Q: What surface does the binder cover on this target, the small subunit of bacterial exodeoxyribonuclease 7?

A: It lies across two helical stretches, where charged and polar side chains surround a small hydrophobic patch, and reaches the lysine-bearing loop at the N-terminus. The structures and binding effects discussed here all come from computation, with nothing measured.

Q: The target sequence is: MAGKGKEPSFEEALKQLETVVARLESGEAPLEESIRLFEEGMRLSGVCRKRLDEADRKIELLLRKPGGVSHETEDESDLPGKDE

The starting antibody Fv, with heavy chain (HC) and light chain (LC) each numbered sequentially, is: VH: EVQLQESGPSLVKPSQTLSLTCSVTGDSITSGSVSWIRKFPGNKLEYMGYIDDDDDTDYHPSLKSRISITRDTSKNQHYLQLSSVTTEDTATYYCANIRTNYWGEGTLVTVSA VL: DIVLTQSPATLSVTPGDSVSLSCRASQSVVIQVHWYQQKSHESPRLLIKYADMLTSGIPSRFSGSGSGTDFTLSINSVETEDFGMYFCQQTIDDIETFGGGTKLEIK

Predicted starting complex, target first:
């Protein structure tokens, strides 16, 4: 994707990870390509973890507000430089 | 909802600097990443570079010595400058936010003596 | 540079046919292939990201597959608005090369 910008969203990274895993599970890739697929899977898993950690911190902030549940919701699915 | 529009001269002489403006308008204006892509005669596409909302740029390696992409957030405008042009730079130039799939209409720039 | 070879150069079909367009890379690009459509007198638009992810707003008759060096764009039941040029692009390296394109035209 030309000028793909910042890291993908959790949902986009997860979809990419699913594609990588499906290719690995097919058993059709040669060893060298399987290594490249595995490396990409590890990178995408890291992105997913990072996005989950960000979501957890946001939930923690909401739970600390007076009255508990807040009507203020932040949408983090598309960061600046949007991924999708 | 979002519109991009390229503007600038349609004819540029060799050795001059090609300067284009990409204006971003619409219901929900964003200052997200804007990419520049060009299409040569013969249907060949080339990614030129981008600028993001942190003013970080990325340039095609073959263009690094003569390309500059900048923006003015107060005007919602992005600028492409390509110096020392030759006839090989004749192309249709597009600005786009690829992630949202919004593209300008493109502007043909001819480099000719 | 990574060369992307698209085949066939031209594909002539009747609306309602299902077609497959090929993109072959000179070296592995893992899953970092993207597909664009450009209709006559229009700007390009992104169809498929990362080999098989359909872009928002793109009809579900479009799909992608492949990894490594061999990638396919499929159109199930071609519609009259689908005729035009199709390009693949790799983003594994900074050059981000495009293929030469496939022209989909009416038979």
């Amino acid at each position: 994707m030309a000028g793909k910008g910042k890291e993908p969203s959790f949902e986009e990274a997860l979809k990419q990870l699913e594609t990588v895993v499906a290719r690995l599970e097919s058993g059709e890739a040669p060893l060298e390509e399987s290594i490249r697929l595995f490396e990409e899977g590890m990178r995408l898993s890291g992105v997913c973890r990072k996005r989950l950690d960000e979501a957890d911190r946001k939930i923690e902030l909401l739970l600390r507000k007076p009255g508990g549940v807040s009507h203020e919701t932040e949408d983090e699915s598309d960061l600046p430089g949007k991924d999708e | 909802e979002v519109q991009l529009q390229e503007s600038g001269p349609s004819l540029v002489k060799p050795s001059q600097t090609l300067s284009l403006t990409c204006s971003v308008t619409g219901d929900s204006i964003t200052s997200g990443s804007v990419s520049w892509i060009r299409k040569f005669p013969g249907n060949k596409l080339e990614y030129m570079g981008y600028i993001d909302d942190d003013d970080d740029t990325d340039y095609h390696p073959s263009l690094k010595s003569r390309i500059s992409i900048t923006r003015d957030t107060s005007k919602n405008q992005h600028y492409l400058q390509l110096s020392s042009v030759t006839t090989e730079d004749t192309a249709t130039y597009y600005c786009a936010n690829i992630r949202t799939n919004y593209w300008g209409e493109g502007t043909l720039v001819t480099v000719s003596a | 540079d990574i060369v992307l070879t698209q085949s066939p150069a031209t594909l002539s079909v009747t609306p309602g046919d299902s077609v497959s367009l090929s993109c072959r890379a000179s070296q592995s690009v893992v899953i970092q292939v993207h597909w664009y459509q450009q209709k006559s007198h229009e700007s390009p638009r992104l169809l498929i990201k990362y080999a098989d992810m359909l872009t928002s707003g793109i009809p579900s008759r479009f799909s992608g597959s492949g990894s490594g060096t061999d990638f396919t764009l499929s159109i199930n039941s071609v519609e009259t608005e689908d005729f035009g040029m199709y390009f693949c692009q790799q983003t594994i390296d900074d050059i981000e090369t495009f293929g030469g394109g496939t022209k989909l035209e009416i038979k």

Which parts meet at the outset?

A: LC S28, V30 and I31 in CDR-L1 span the helices, with I31 against target Q16, T19 and V20. CDR-L2 lies along target K15, Q16 and T19. In the target's loop, M1 meets LC Q89, and K6 forms salt bridges with HC D53 and D54. Each round is compared with the parent sequence, the best design up to that point.

Q: LC T91 in CDR-L3 grazes target A2 and K4. Which way does binding move with LC T91Y?

A: Downward: predicted binding deteriorates. The variant has no reliable pose, so its contacts cannot be read. Tyrosine may be too bulky beside the target's loop. The parent sequence stays.

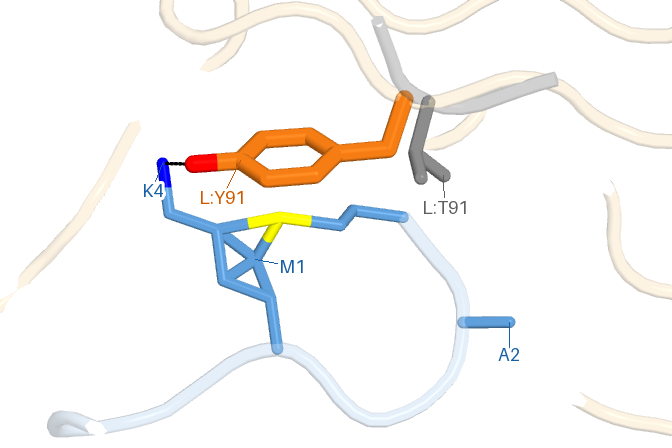
LC T91Y near target M1, A2 and K4, with the old side chain in gray, the new one in orange and target residues in blue. The close-ups each come from a single predicted structure, whose polar contacts are dashed; the description keeps to bonds found in a majority of the models.

Q: HC R99 in CDR-H3 just reaches target K6, and LC Q32 in CDR-L1 brushes target E40. Does HC R99D + LC Q32Y strengthen the hold?

A: Yes, it is predicted to strengthen binding, and both replacements enter the parent sequence. LC Y32 packs against target E40 and hydrogen-bonds to it, while HC D99 only skims target M1. LC V30 loses target L37, and LC Y36 its bond to the target A2 backbone. The tyrosine's reach may help, as may removing a positive charge near a lysine, but this round cannot separate the two.

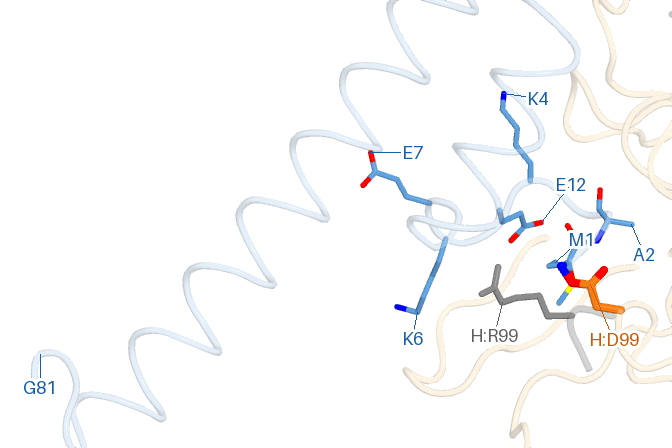
HC R99D, with target residues including M1, K4, K6 and E12.

Q: LC M53 in CDR-L2 rests against target K15. Should LC M53Q be considered a gain-of-binding variant?

A: Yes, it gains binding in the prediction and is carried forward. Glutamine keeps the contact with K15, while HC I98 picks up target M1 and LC V30 regains target L37. A polar amide plausibly suits this charged stretch better than methionine, though no new bond at the position explains the gain.

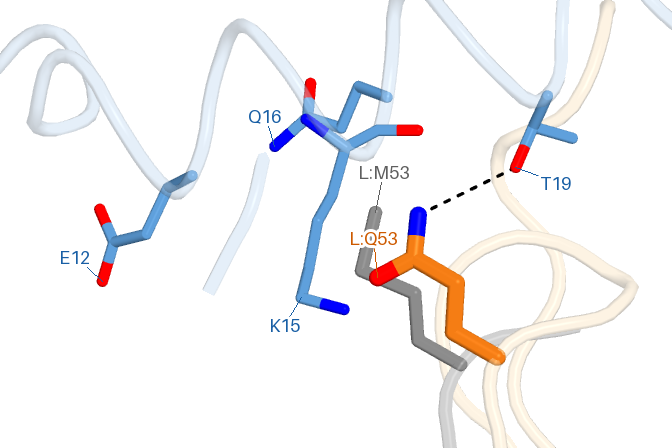
LC M53Q beside target E12, K15, Q16 and T19.

Q: LC Y50, also in CDR-L2, lies against target Q16. Does LC Y50P cost us anything?

A: No cost is predicted; binding holds about level, and the parent sequence is unchanged. Proline makes only glancing contact with target Q16 and T19. The pose shifts, HC I98 leaves target M1, and LC Y32 loses a hydrogen bond it has to target R43 in the parent. The contacts do not explain why these losses are tolerated.

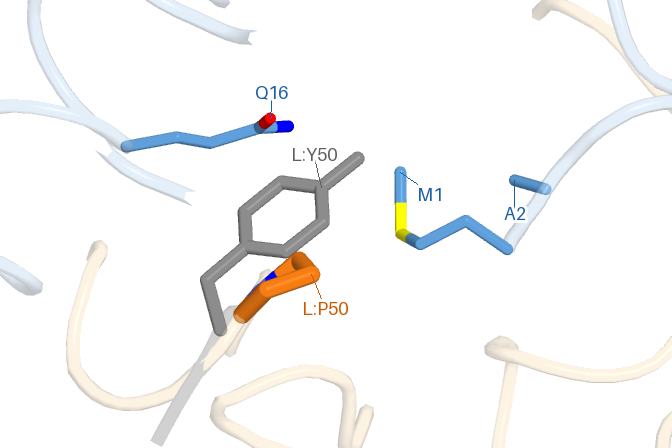
LC Y50P with target M1, A2 and Q16.

Q: LC I92 in CDR-L3 has no lasting contact with the target. In which direction does LC I92E take binding?

A: Upward: modelled binding improves, and the replacement joins the parent sequence. The glutamate forms a salt bridge with target K4. LC Y32 now packs against that lysine too, HC Y47 meets target M1, and HC Y50 meets target K6. Turning an idle hydrophobic side chain into a charge partner probably helps settle the target's loop.

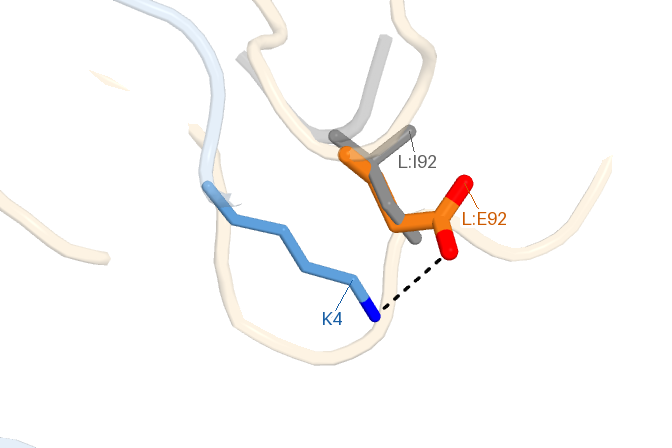
LC I92E and target K4.

Q: Neither HC S33 in CDR-H1 nor LC D93 in CDR-L3 consistently touches the target. Does HC S33W + LC D93E tighten the grip?

A: No, computed binding gets weaker, and neither is kept. The tryptophan lies against target G5 and K6, while LC E93 remains out of contact. K6 loses its packing with HC Y50 and its salt bridge with HC D52. HC D99 also moves away from the like-charged target E12, evidently without compensating. The large ring may displace K6 from better partners, though either replacement could contribute.

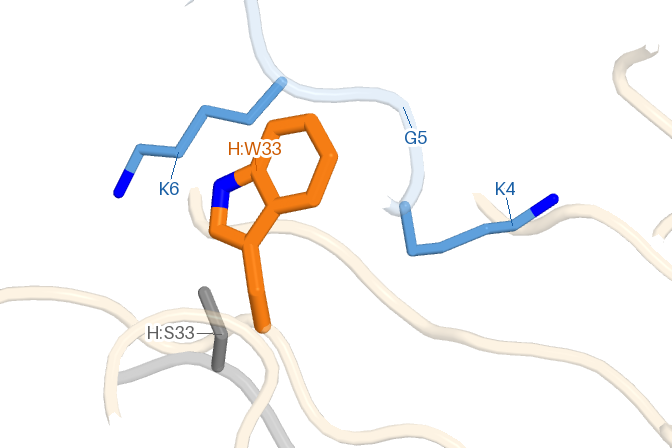
HC S33W near target K4, G5 and K6, with the old binder laid onto the new pose.

Q: LC D52 in CDR-L2 packs against target T19 and hydrogen-bonds to it. Is HC S33W + LC D52N, again changing that unengaged serine, a gain-of-binding variant?

A: No, it is predicted to lose binding, so the parent sequence stands. LC N52 preserves both interactions with T19, and the tryptophan again meets target K6. HC Y47 loses target M1 and A2, and LC Y32 loses target K4. With the losses confined to the target's loop, suspicion falls on the tryptophan.

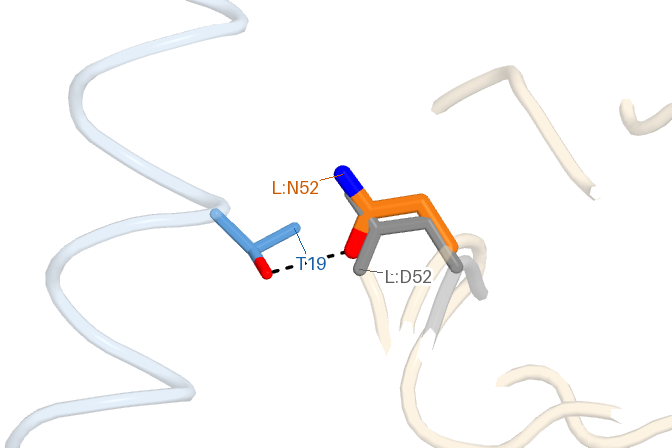
LC D52N beside target T19.

Q: LC Y32 packs against target K4 and E40 and hydrogen-bonds to target E40 and R43. Is there a cost to LC Y32K?

A: Yes, binding is lost in the model, and the tyrosine stays. Lysine makes a salt bridge with E40 but puts its positive charge near R43 and gives up the packing. Some contacts form elsewhere, while the hydrogen bonds from LC Y36 to the target M1 backbone and from LC Y50 to target Q16 disappear. A neutral hydroxyl can serve both an acid and a base, whereas lysine likely suits only the acid.

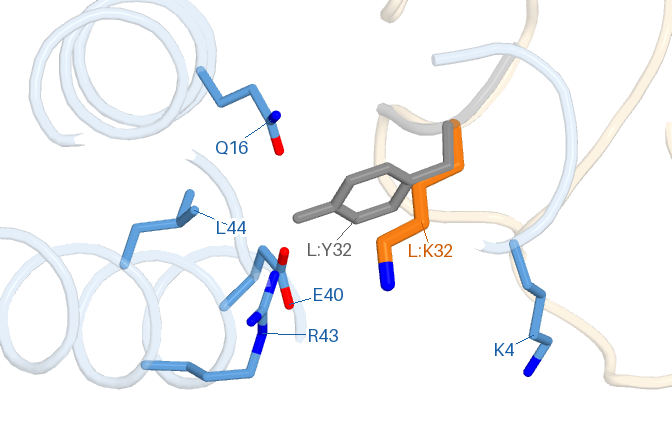
LC Y32K among target K4, Q16, E40, R43 and L44.

Q: Which way does binding go with LC D52N alone, at the aspartate that bonds to target T19?

A: There is essentially no directional change in the prediction, and the parent sequence keeps aspartate. Asparagine makes the same packing and hydrogen bond, so T19 appears to need a polar partner without requiring a charge. This also points to HC S33W as the source of the loss when the two are combined.

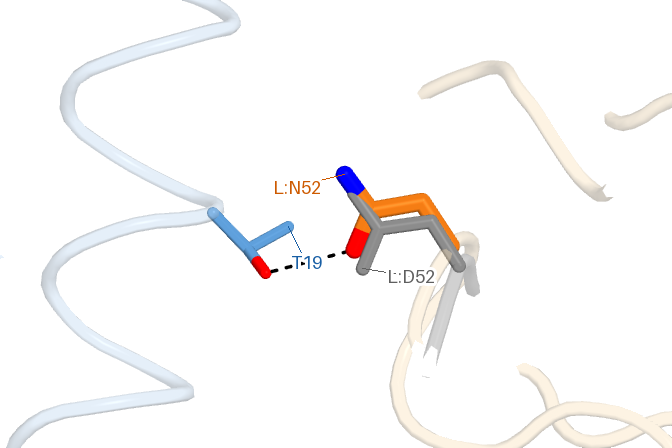
LC D52N as a single replacement, with target T19.

Q: HC D55 in CDR-H2 makes no persistent contact. Does HC D55G strengthen binding?

A: No, predicted binding stays roughly where it is, and the replacement is not adopted. Glycine makes no contact either. HC Y50 loses target K6, apparently at little cost. This aspartate probably sits too far from the target to matter much.

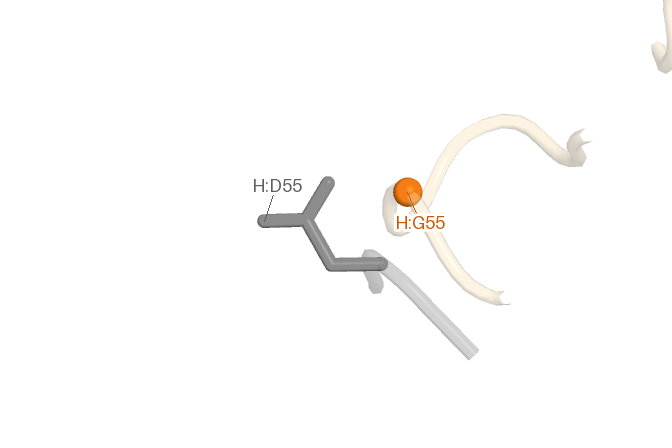
HC D55G, with no target residue close enough to be drawn.

Q: LC I31 in CDR-L1 sits against target Q16, T19 and V20. Does LC I31P count as a gain of binding?

A: No, it loses a great deal of predicted binding and is set aside. Proline still touches Q16 and T19 but misses V20. LC S28 and V30 find new hydrogen bonds to target R36, yet V30 leaves target L37 and HC D52 loses its salt bridge with target K6. The likely problem is poorer coverage of the hydrophobic patch at V20 and L37, perhaps compounded by proline's constraint on the backbone.

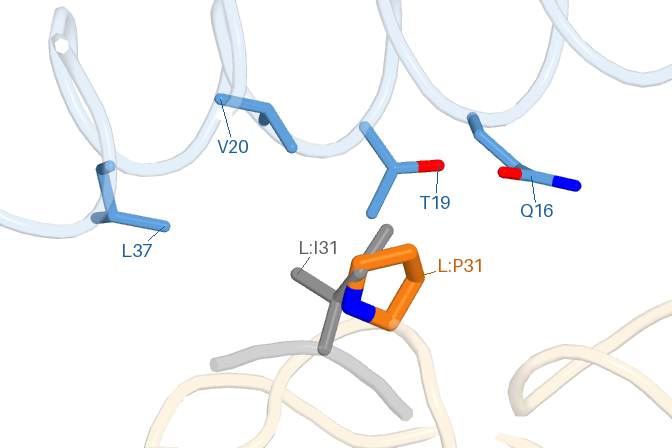
LC I31P facing target Q16, T19, V20 and L37.

Q: LC Q53 rests on target K15, and LC Q89 in CDR-L3 packs against target M1 and hydrogen-bonds to its backbone. Does LC Q53I + LC Q89F cost us binding?

A: Yes, the computed loss is large, and both glutamines stay. Isoleucine still meets K15, but phenylalanine has no stable contact with the target. HC Y47 loses target M1 and A2, and HC Y50 loses target K6, although HC D53 gains a salt bridge to it. Phenylalanine cannot supply the bond to M1, which may unseat the loop, but the isoleucine could share the blame.

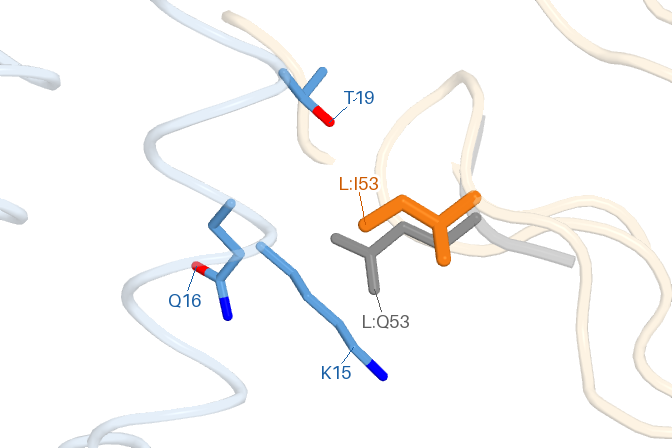
LC Q53I beside target K15, Q16 and T19.

Q: HC G32 in CDR-H1 has no regular contact with the target. What direction does binding take with HC G32D?

A: Neither up nor down to any clear degree in the prediction, so the parent sequence remains. The aspartate finds no partner. Added negative charge seems to do little unless it reaches one of the target's basic side chains.

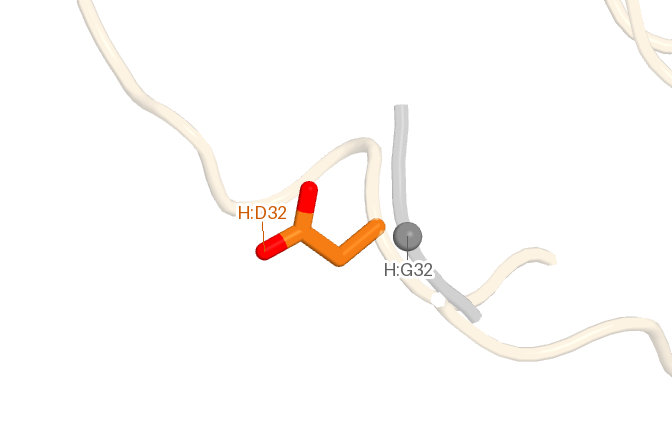
HC G32D, with no target residue near enough to appear.

Q: Returning to LC I31 and its contacts with target Q16, T19 and V20, does LC I31T strengthen the hold?

A: No, modelled binding gets much weaker, and isoleucine is retained. No dependable pose emerges, so there are no new contacts to describe. Threonine is branched like isoleucine but smaller and polar. Taken with the proline result, this suggests the site needs enough hydrocarbon to reach V20.

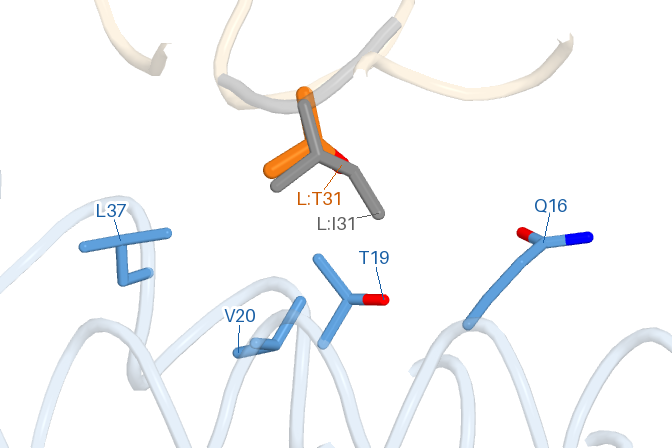
LC I31T facing target Q16, T19, V20 and L37.

Q: LC Y32 links target K4, E40 and R43. Should LC Y32L be considered a gain-of-binding variant?

A: No, it is expected to lose binding heavily, and it is not kept. Leucine holds no steady contact. Target K4 and K6 gain salt bridges with LC D94 and HC D53, but HC Y47 loses target M1, HC Y50 loses target K6, and LC Y50 loses its bond to target Q16. The position appears to need reach and a polar tip: lysine offers these imperfectly, and leucine offers neither.

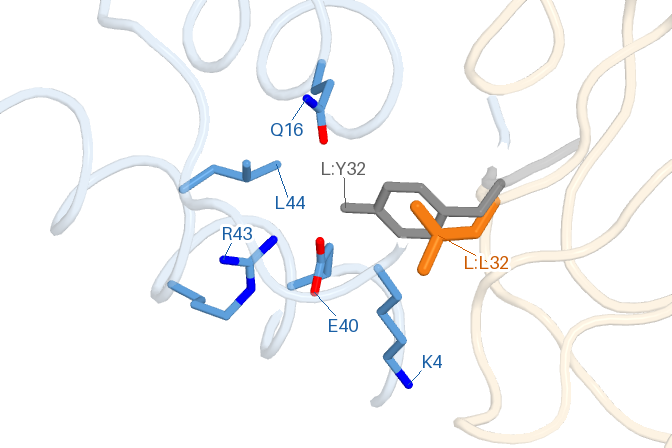
LC Y32L among target K4, Q16, E40, R43 and L44.

Q: Which design comes out best overall?

A: The one carrying HC R99D + LC Q32Y + LC M53Q + LC I92E. It is predicted to bind far better than the start, with moderate confidence in the modelled interface.

Its sequence is: VH: EVQLQESGPSLVKPSQTLSLTCSVTGDSITSGSVSWIRKFPGNKLEYMGYIDDDDDTDYHPSLKSRISITRDTSKNQHYLQLSSVTTEDTATYYCANIDTNYWGEGTLVTVSA VL: DIVLTQSPATLSVTPGDSVSLSCRASQSVVIYVHWYQQKSHESPRLLIKYADQLTSGIPSRFSGSGSGTDFTLSINSVETEDFGMYFCQQTEDDIETFGGGTKLEIK

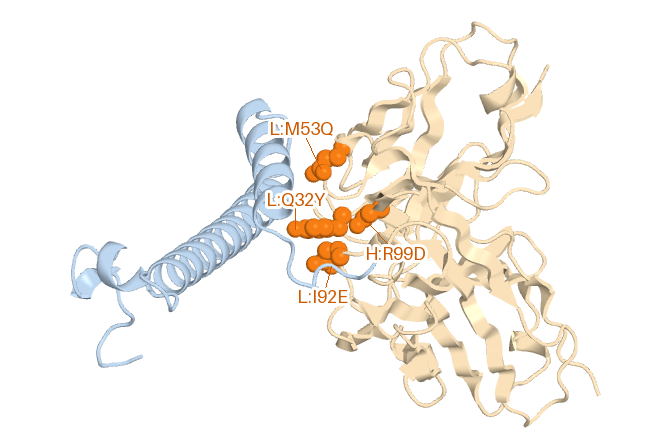
The whole final complex, with the target in pale blue, the binder in pale orange and the side chains that differ from the start as orange spheres.

Q: What does this target want from a binder?

A: On the helices, the predictions favor a sizeable hydrophobic side chain at LC 31, with isoleucine covering target V20, and tyrosine at LC 32 bonding to target E40 and R43. They prefer glutamine to methionine at LC 53 beside target K15, and accept aspartate or asparagine at LC 52 against target T19.

At the target's loop, they favor glutamate at LC 92 to pair with K4. The best design also holds target M1 with LC Q89 and target K6 with HC D52. HC D99 is less certain, since it is never tested alone and sits near the like-charged target E12.

The predictions argue against proline or threonine at LC 31, lysine or leucine at LC 32, and bulky rings beside the target's loop: tyrosine at LC 91, probably tryptophan at HC 33, and possibly phenylalanine at LC 89. Changing charge at HC 32 or HC 55, out of the target's reach, brings no predicted benefit.